User: The target is a helix-turn-helix domain-containing protein from Pseudomonadota.

Target sequence: MKDDKTPAPLAYSPLDAARRLGVGRSTIYELIKSGDLEVSKLGQRTLIHADSCDRVLEKFRVKSSSRA

Starting antibody Fv, numbered sequentially along each chain: VH: EVQLVESGGGLVRPGRSLRLSCTVSGFTLSNYDMSWVRQAPGKGLEWISFISSKANGGTKEYAASVKGRFTISRDDSKNIAYLQMNSLKTEDTAVYYCTRGPNYGGSEDPGDGLDVWGQGTTVTVSS VL: DIQMTQSPSSLSASVGDRVTITCRTSQDNDGYLAWYQQKPGKAPKLLIFDADVLQTGVPSRFSGSGSGTVFTLTISSLQPEDFAAYYCQQMGIDTSTFGQGTRLEIK

The predicted pose of the binder on its target:
């Protein structure tokens, strides 16, 4: 029995979130400021909630008609 | 204008105590973590203490060099942070800076650096 | 705790030069690294946080890069006002550490 998959992180550093979302580094802080990315503080560090990264992508999805 | 102003430095003999104050203006202290950083004459920067906001747990941390002798605190209603320095040693001689640490807030500037610094207050410990 | 080593300890450079300063950490710090500038008799000023994010108001000739245990500060075209000391800082969960500093002098 082997672990085929490492569980996705619950949170990212700002640097890792930028890499995951494919955006510029300052854009992460704009999204934090707008409330689109949710964060927690762990001591001195800001952690970005992974599920909020998913919600950012969904919120700004350009929708095409699947039958149109 | 965002400002931090330190006060309370001076010349003291070893074994004595001083209390430094950091008065903030232009932002709401309760939303921010705060730190103290010192710099001995001709030397580099040394992080010495940190206090988180109440929302972030109100935790306090210290560098090993000062732990047990220094106490960081804050009075958010007065917009003042403090560093109580007991049992002072000659190696505590430095300029002491208060700094604003990172914060999350919708209307604030988030970031994980020490983005605002006071001008510092000098503490000299000598016999 | 995480130890921090900057290199070089000092350097001389001319206006217009490209300058690179390196900060090495004893452990991976997850990109929680900042850079500061300090001029004589003045408080430090934040330049870069989270390894590569430029602080508001800092000229675009400053940039940061790196991950893992090696981070760099680059000044792409040195200006007279850039002659100063530079410090890196790693931000730990509990504690924090500054590098020993790099002195950038005009020559």
């Amino acid at each position: 029995m082997k672990d085929d998959k490492t569980p996705a992180p619950l949170a990212y550093s700002p640097l890792d979130a930028a890499r995951r979302l494919g955006v510029g580094r300052s854009t992460i802080y704009e999204l934090i400021k707008s409330g689109d990315l949710e964060v927690s503080k762990l001591g001195q560090r800001t952690l970005i909630h992974a599920d909020s990264c998913d919600r950012v992508l969904e919120k700004f999805r350009v929708k095409s008609s699947s039958r149109a | 204008e965002v400002q931090l102003v330190e006060s309370g430095g001076g010349l003291v003999r070893p074994g004595r105590s001083l209390r430094l104050s950091c008065t903030v203006s232009g932002f709401t202290l309760s939303n921010y973590d705060m730190s103290w950083v010192r710099q001995a004459p001709g030397k580099g920067l040394e992080w010495i203490s940190f206090i988180s906001s109440k929302a972030n747990g109100g935790t306090k941390e210290y560098a090993a060099s000062v732990k047990g002798r220094f106490t960081i605190s804050r009075d958010d209603s007065k917009n003042i942070a403090y560093l109580q320095m007991n049992s002072l040693k000659t190696e505590d001689t430095a300029v002491y800076y208060c700094t604003r640490g990172p914060n999350y807030g919708g209307s604030e500037d988030p970031g994980d650096g020490l983005d605002v610094w006071g001008q510092g207050t000098t503490v000299t410990v000598s016999s | 705790d995480i130890q921090m080593t900057q290199s070089p300890s000092s350097l001389s450079a001319s206006v217009g030069d490209r300058v690179t300063i390196t900060c090495r950490t004893s452990q991976d710090n997850d990109g929680y690294l900042a850079w500061y500038q300090q001029k004589p008799g003045k408080a430090p000023k934040l330049l870069i946080f989270d390894a590569d994010v430029l602080q508001t108001g800092v000229p675009s000739r400053f940039s940061g890069s790196g991950s893992g245990t090696v981070f760099t500060l680059t000044i792409s075209s040195l200006q007279p006002e850039d002659f100063a000391a530079y410090y890196c800082q790693q931000m730990g969960i509990d504690t924090s550490t500054f590098g020993q500093g790099t002195r950038l002098e005009i020559k």

Model: All structures and outcomes here are computed predictions, judged at the binding interface, rather than measurements.

User: What happens with VL Asp30 to Tyr and VL Tyr32 to Ile?

Model: VL Asp30 forms a salt bridge with target Arg45, while VL Tyr32 lies against target Ser13, Pro14 and Arg45 and hydrogen-bonds to the Thr46 backbone. Computed binding goes down. No reliable pose emerges, perhaps because both polar anchors are removed.

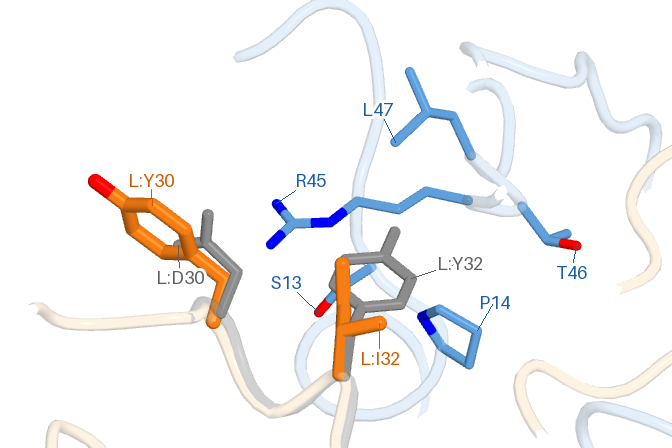
VL Asp30 to Tyr and Tyr32 to Ile on the earlier pose, with old side chains gray, new ones orange, and target residues including Arg45 and Thr46 blue. Here and below, any dashes link polar atoms that lie close in one sampled model; the text follows the consensus of the predictions, so the two can differ.

User: And VH Gly111 to Ser?

Model: This CDR-H3 glycine only grazes target Tyr29. The modelled interface improves, and the edit is kept. Serine finds no steady partner and some VL contacts with target Gln44 disappear, so contacts don't explain the gain. It may restrain the loop.

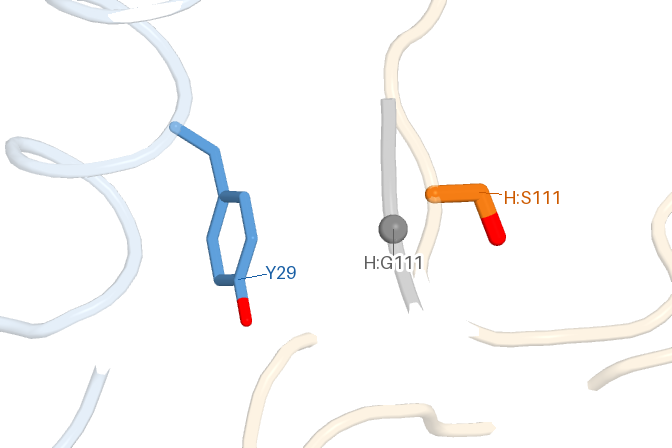
VH Gly111 to Ser near target Tyr29.

User: What about VL Val53 to Ile?

Model: This CDR-L2 valine rests against target Arg25. The mutant is a poorer predicted binder than the best design so far. Isoleucine keeps that contact, but VH Asp109 loses its salt bridge to target Lys33, suggesting an indirect cost.

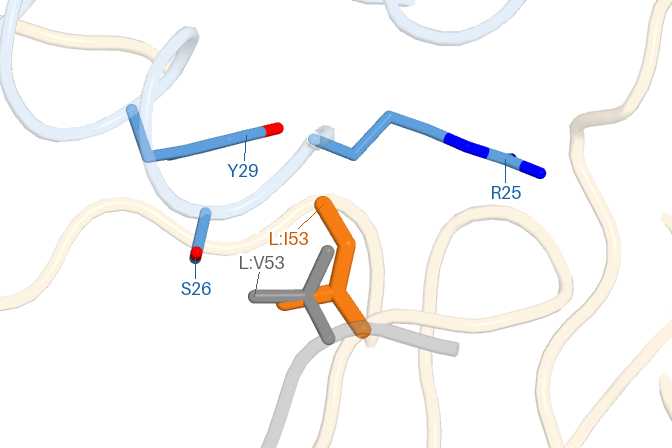
VL Val53 to Ile beside target Arg25, Ser26 and Tyr29.

User: VL Asp52 to Val with VL Ile93 to Trp?

Model: VL Asp52 pairs with target Arg25. In CDR-L3, Ile93 touches target Leu42 and bonds backbone to backbone with Gln44. Computed binding goes up, so both edits carry forward. Tryptophan also reaches target Arg45 and Leu47, while valine stays against target Arg25, whose salt bridge passes to VL Asp50. Broader packing may help, though neither edit is isolated.

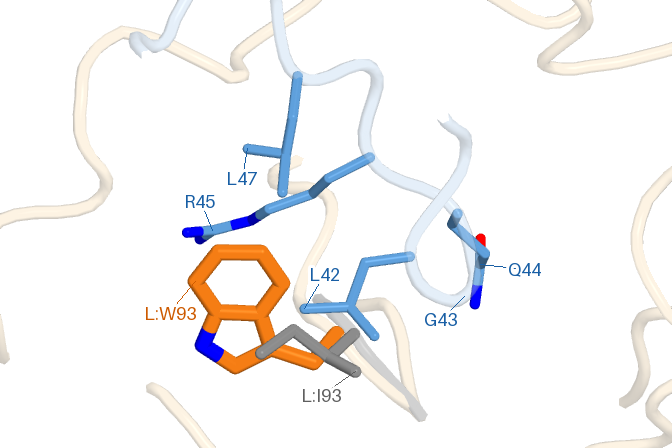
VL Ile93 to Trp among target Leu42, Arg45 and Leu47.

User: Suppose VL Met91 and VL Gly92 both change to Tyr?

Model: The methionine touches target Gln44 and bonds through its backbone to Arg45; the glycine skims both. The modelled interface deteriorates. That backbone bond shifts to VL Tyr92, VL Asn29 loses its bond to target Arg45, and VH Phe50 leaves target Gln44. The added rings may crowd CDR-L3.

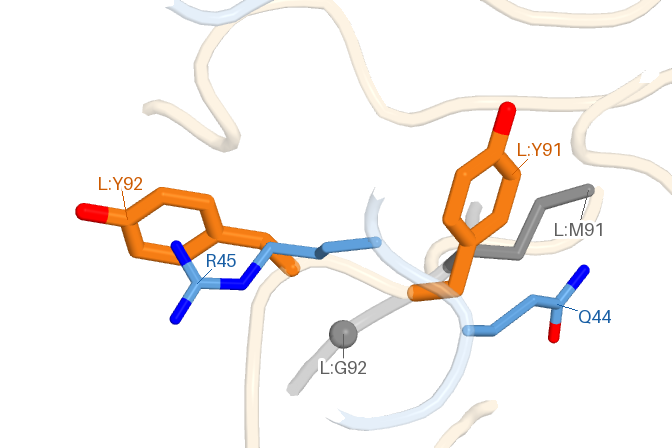
VL Met91 to Tyr and Gly92 to Tyr beside target Gln44 and Arg45.

User: How about VH Asn56 to Thr and VH Pro102 to Val?

Model: Both original residues contact target Lys41, the proline through its backbone while also touching target Gln44. This mutant is inferior by the score. Threonine keeps its contact, but valine hardly reaches either partner, and VL Trp93 loses its backbone bond to target Gln44. Proline may help shape CDR-H3.

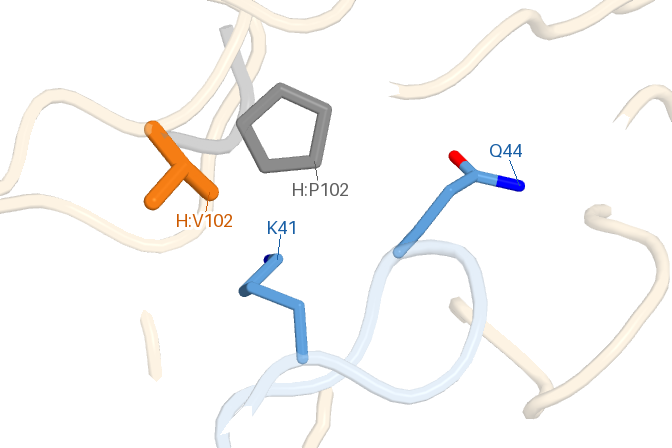
VH Pro102 to Val near target Lys41 and Gln44.

User: VL Tyr32 to Val plus VL Gly92 to Ala?

Model: The CDR-L1 tyrosine spans target Ser13, Pro14, Arg45 and Thr46; the glycine brushes target Gln44 and Arg45. The pair is predicted to weaken binding. Alanine remains peripheral, and valine reaches only target Arg45, probably being too short to replace the ring.

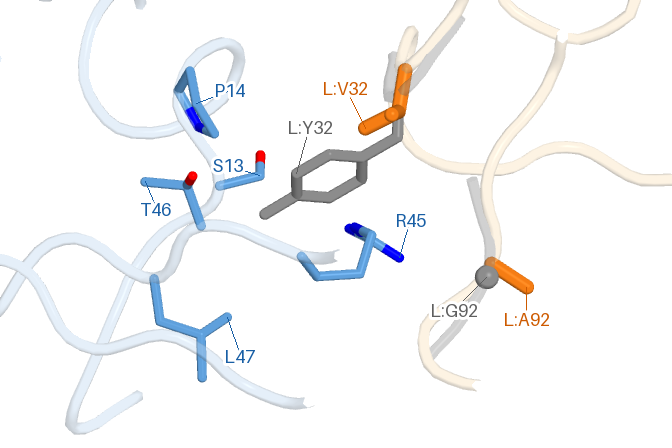
VL Tyr32 to Val and Gly92 to Ala with target Pro14, Arg45 and Thr46.

User: What do VH Tyr104 to His and VL Gly31 to Tyr do?

Model: VH Tyr104 lightly touches target Ile32, Lys41 and Thr46, and VL Gly31 grazes target Leu15. Computed binding drops sharply. With no dependable pose, the cause is unclear, though a ring may not fit where glycine sits.

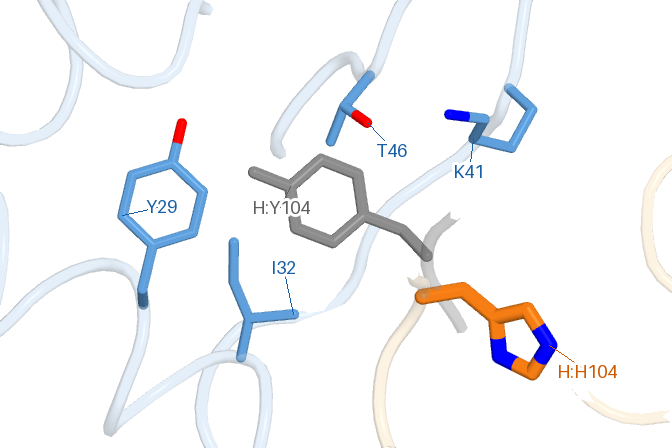
VH Tyr104 to His with target Ile32, Lys41 and Thr46.

User: And VH Phe50 to Leu with VL Asp50 to Asn?

Model: VH Phe50 covers target Gly43 and Gln44. VL Asp50 touches target Pro14 and Tyr29 and pairs with Arg25. The mutant is a far poorer predicted binder and cannot be placed confidently. Losing the flat ring, the charge, or both could be responsible.

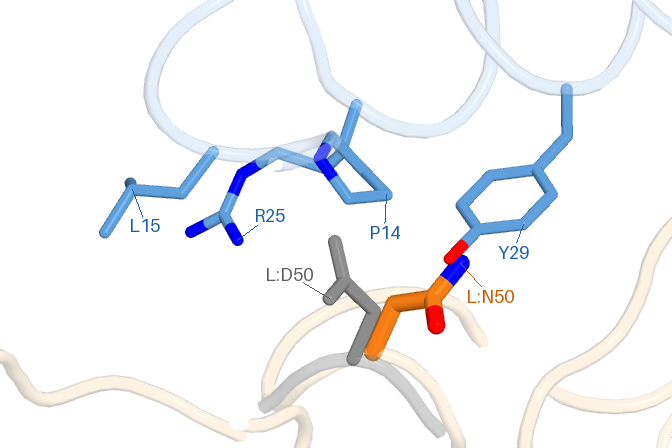
VL Asp50 to Asn on the earlier pose, near target Pro14, Arg25 and Tyr29.

User: What about VL Tyr32 to Phe alone?

Model: The tyrosine's hydroxyl bonds to the target Thr46 backbone. The modelled interface deteriorates greatly. Phenylalanine fills the same site without that bond, VL Asp50 loses its salt bridge, and VL Trp93 leaves target Arg45 and Leu47. The hydroxyl probably anchors this region, though contacts don't explain why the valine mutant suffers less.

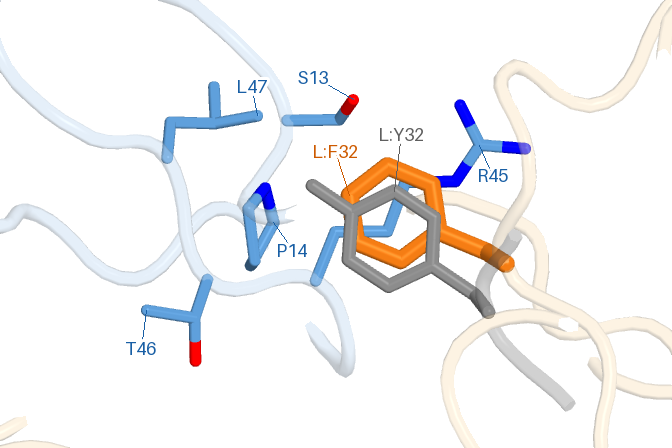
VL Tyr32 to Phe among target Ser13, Pro14, Arg45 and Thr46.

User: VL Phe49 to Gly and VL Asp94 to Thr?

Model: The framework phenylalanine leans on target Tyr29, and the aspartate's backbone bonds to target Gln44. Computed binding falls steeply. Threonine preserves that bond, whereas glycine makes no lasting contact and VH Asp112 also stops packing against target Tyr29. Uncovering that ring is a plausible cause, but the edits aren't separated.

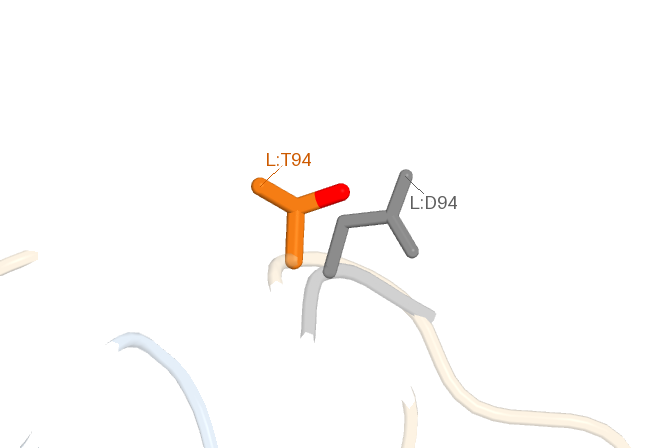
VL Asp94 to Thr, with no target residue close enough to draw.

User: How does VL Asp30 to Tyr fare by itself?

Model: The aspartate pairs with target Arg45. The edit is predicted to weaken binding. Tyrosine makes a backbone hydrogen bond to target Ser13, apparently too little compensation as the salt bridge goes and VH Pro110 leaves target Ile32 and Lys33.

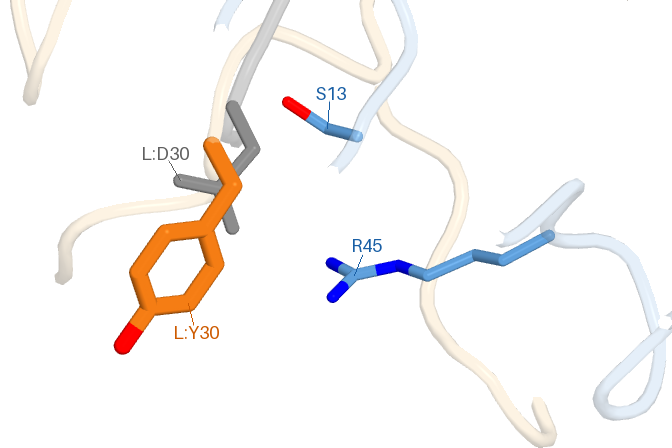
VL Asp30 to Tyr near target Ser13 and Arg45.

User: VH Asn56 to Asp with VH Glu108 to Gln?

Model: The CDR-H2 asparagine touches target Lys41, and the CDR-H3 glutamate's backbone bonds to target Lys33. By the score, this mutant is inferior. Both contacts persist, and the new aspartate forms no salt bridge, leaving the decline unexplained.

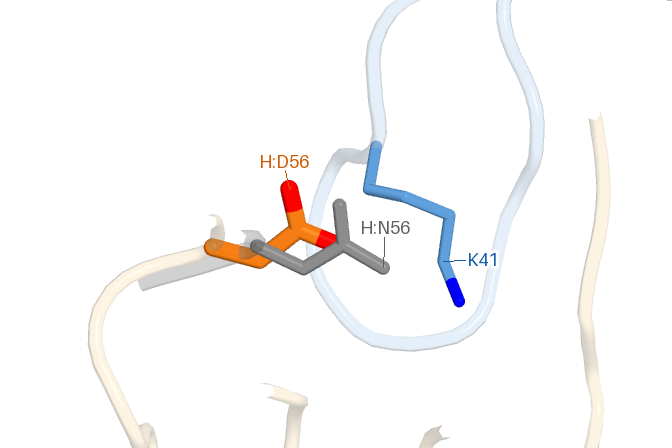
VH Asn56 to Asp beside target Lys41.

User: What about VL Val52 to Tyr and VL Ser96 to Ile?

Model: The valine rests on target Arg25, while the serine just reaches target Gln44. Predicted binding is much weaker. No trustworthy pose results; both replacements are bulkier, so crowding is possible.

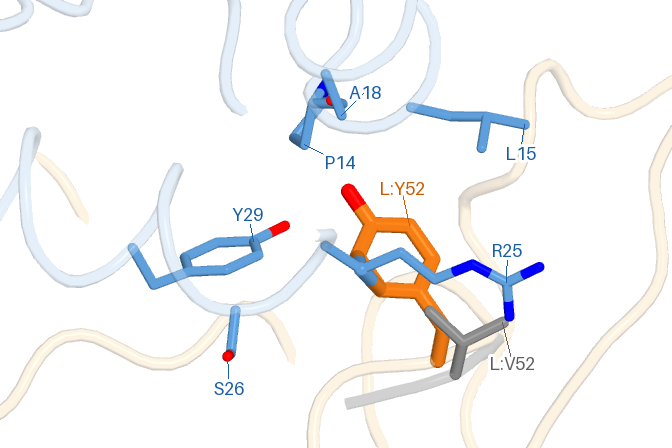
VL Val52 to Tyr with target Pro14, Arg25 and Tyr29.

User: And VH Gly105 to Gln with VL Gly31 to Pro?

Model: VH Gly105 has no stable partner, and VL Gly31 skims target Leu15. Computed binding goes down. Neither replacement engages the target steadily, while VL Asp30 loses its salt bridge and VL Tyr32 leaves target Ser13. Proline may distort CDR-L1, although either edit could contribute.

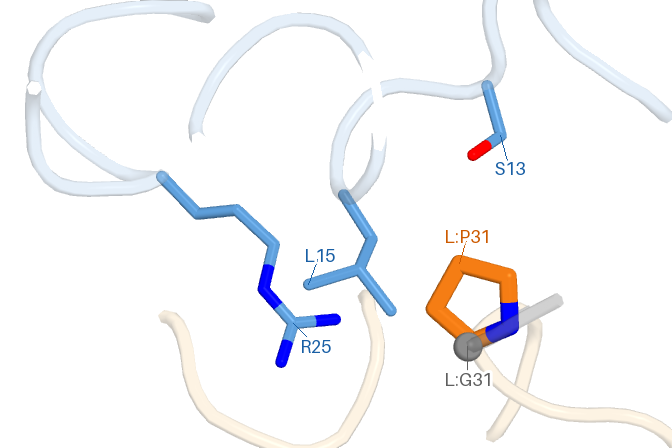
VL Gly31 to Pro near target Ser13, Leu15 and Arg25.

User: VL Asn29 to Ile with VL Trp93 to Tyr?

Model: The asparagine's backbone bonds to target Arg45; the tryptophan covers target Leu42, Arg45 and Leu47 and bonds to Gln44. This mutant is superior by the score, and both edits stay. Neither new residue makes much contact, but VH Tyr104 now bonds to target Thr46, VH Pro102 settles against target Lys41, and VL Asp30 trades target Arg45 for Ser13. The gain may come from this rearrangement.

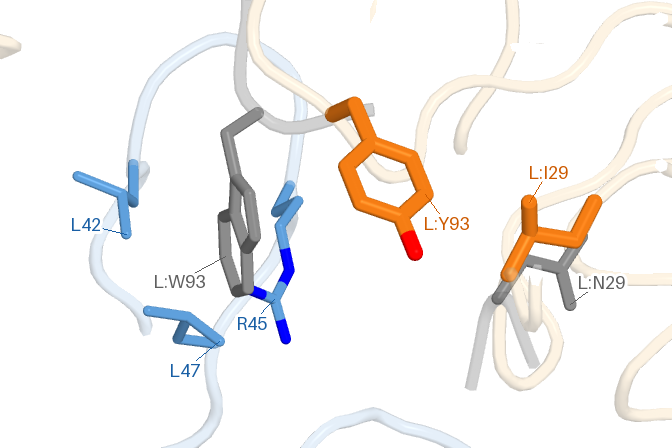
VL Asn29 to Ile and Trp93 to Tyr with target Leu42, Arg45 and Leu47.

User: Which design is best overall?

Model: It combines VH Gly111 to Ser with VL Asn29 to Ile, Asp52 to Val and Ile93 to Tyr. It is a far better predicted binder than the start, with a moderately confident interface.

Its sequence: VH: EVQLVESGGGLVRPGRSLRLSCTVSGFTLSNYDMSWVRQAPGKGLEWISFISSKANGGTKEYAASVKGRFTISRDDSKNIAYLQMNSLKTEDTAVYYCTRGPNYGGSEDPSDGLDVWGQGTTVTVSS VL: DIQMTQSPSSLSASVGDRVTITCRTSQDIDGYLAWYQQKPGKAPKLLIFDAVVLQTGVPSRFSGSGSGTVFTLTISSLQPEDFAAYYCQQMGYDTSTFGQGTRLEIK

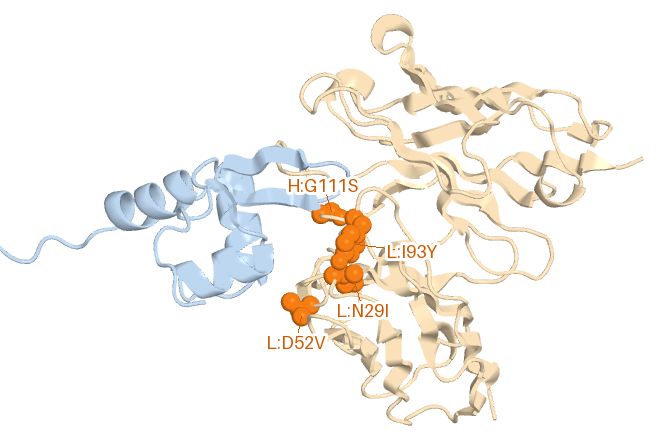
The whole complex, target pale blue and binder pale orange, with changed side chains as orange spheres.

User: What does this target want from a binder?

Model: The predictions most clearly favor tyrosine at VL 32, with its hydroxyl on the target Thr46 backbone. Single edits also support serine over glycine at VH 111, valine over isoleucine at VL 53, and aspartate over tyrosine at VL 30, although that aspartate ends up near the like-charged target Asp16.

In the best model, acids meet the target's basic residues: VL Asp50 at Arg25, VH Asp109 at Lys33 and VH Asp33 at Lys41. VH Asp112 hydrogen-bonds to target Tyr29 and Thr46. Rings supply packing, with VL Phe49 and VH Pro110 on target Tyr29, VH Phe50 on target Gly43 and Gln44, and VH Tyr104 on target Ile32 and Val39.

Less certainly, since these edits come in pairs, the predictions favor keeping those aromatic rings and VH Pro102, leaving VL Gly31 alone, and avoiding tyrosine at VL 52, 91 and 92.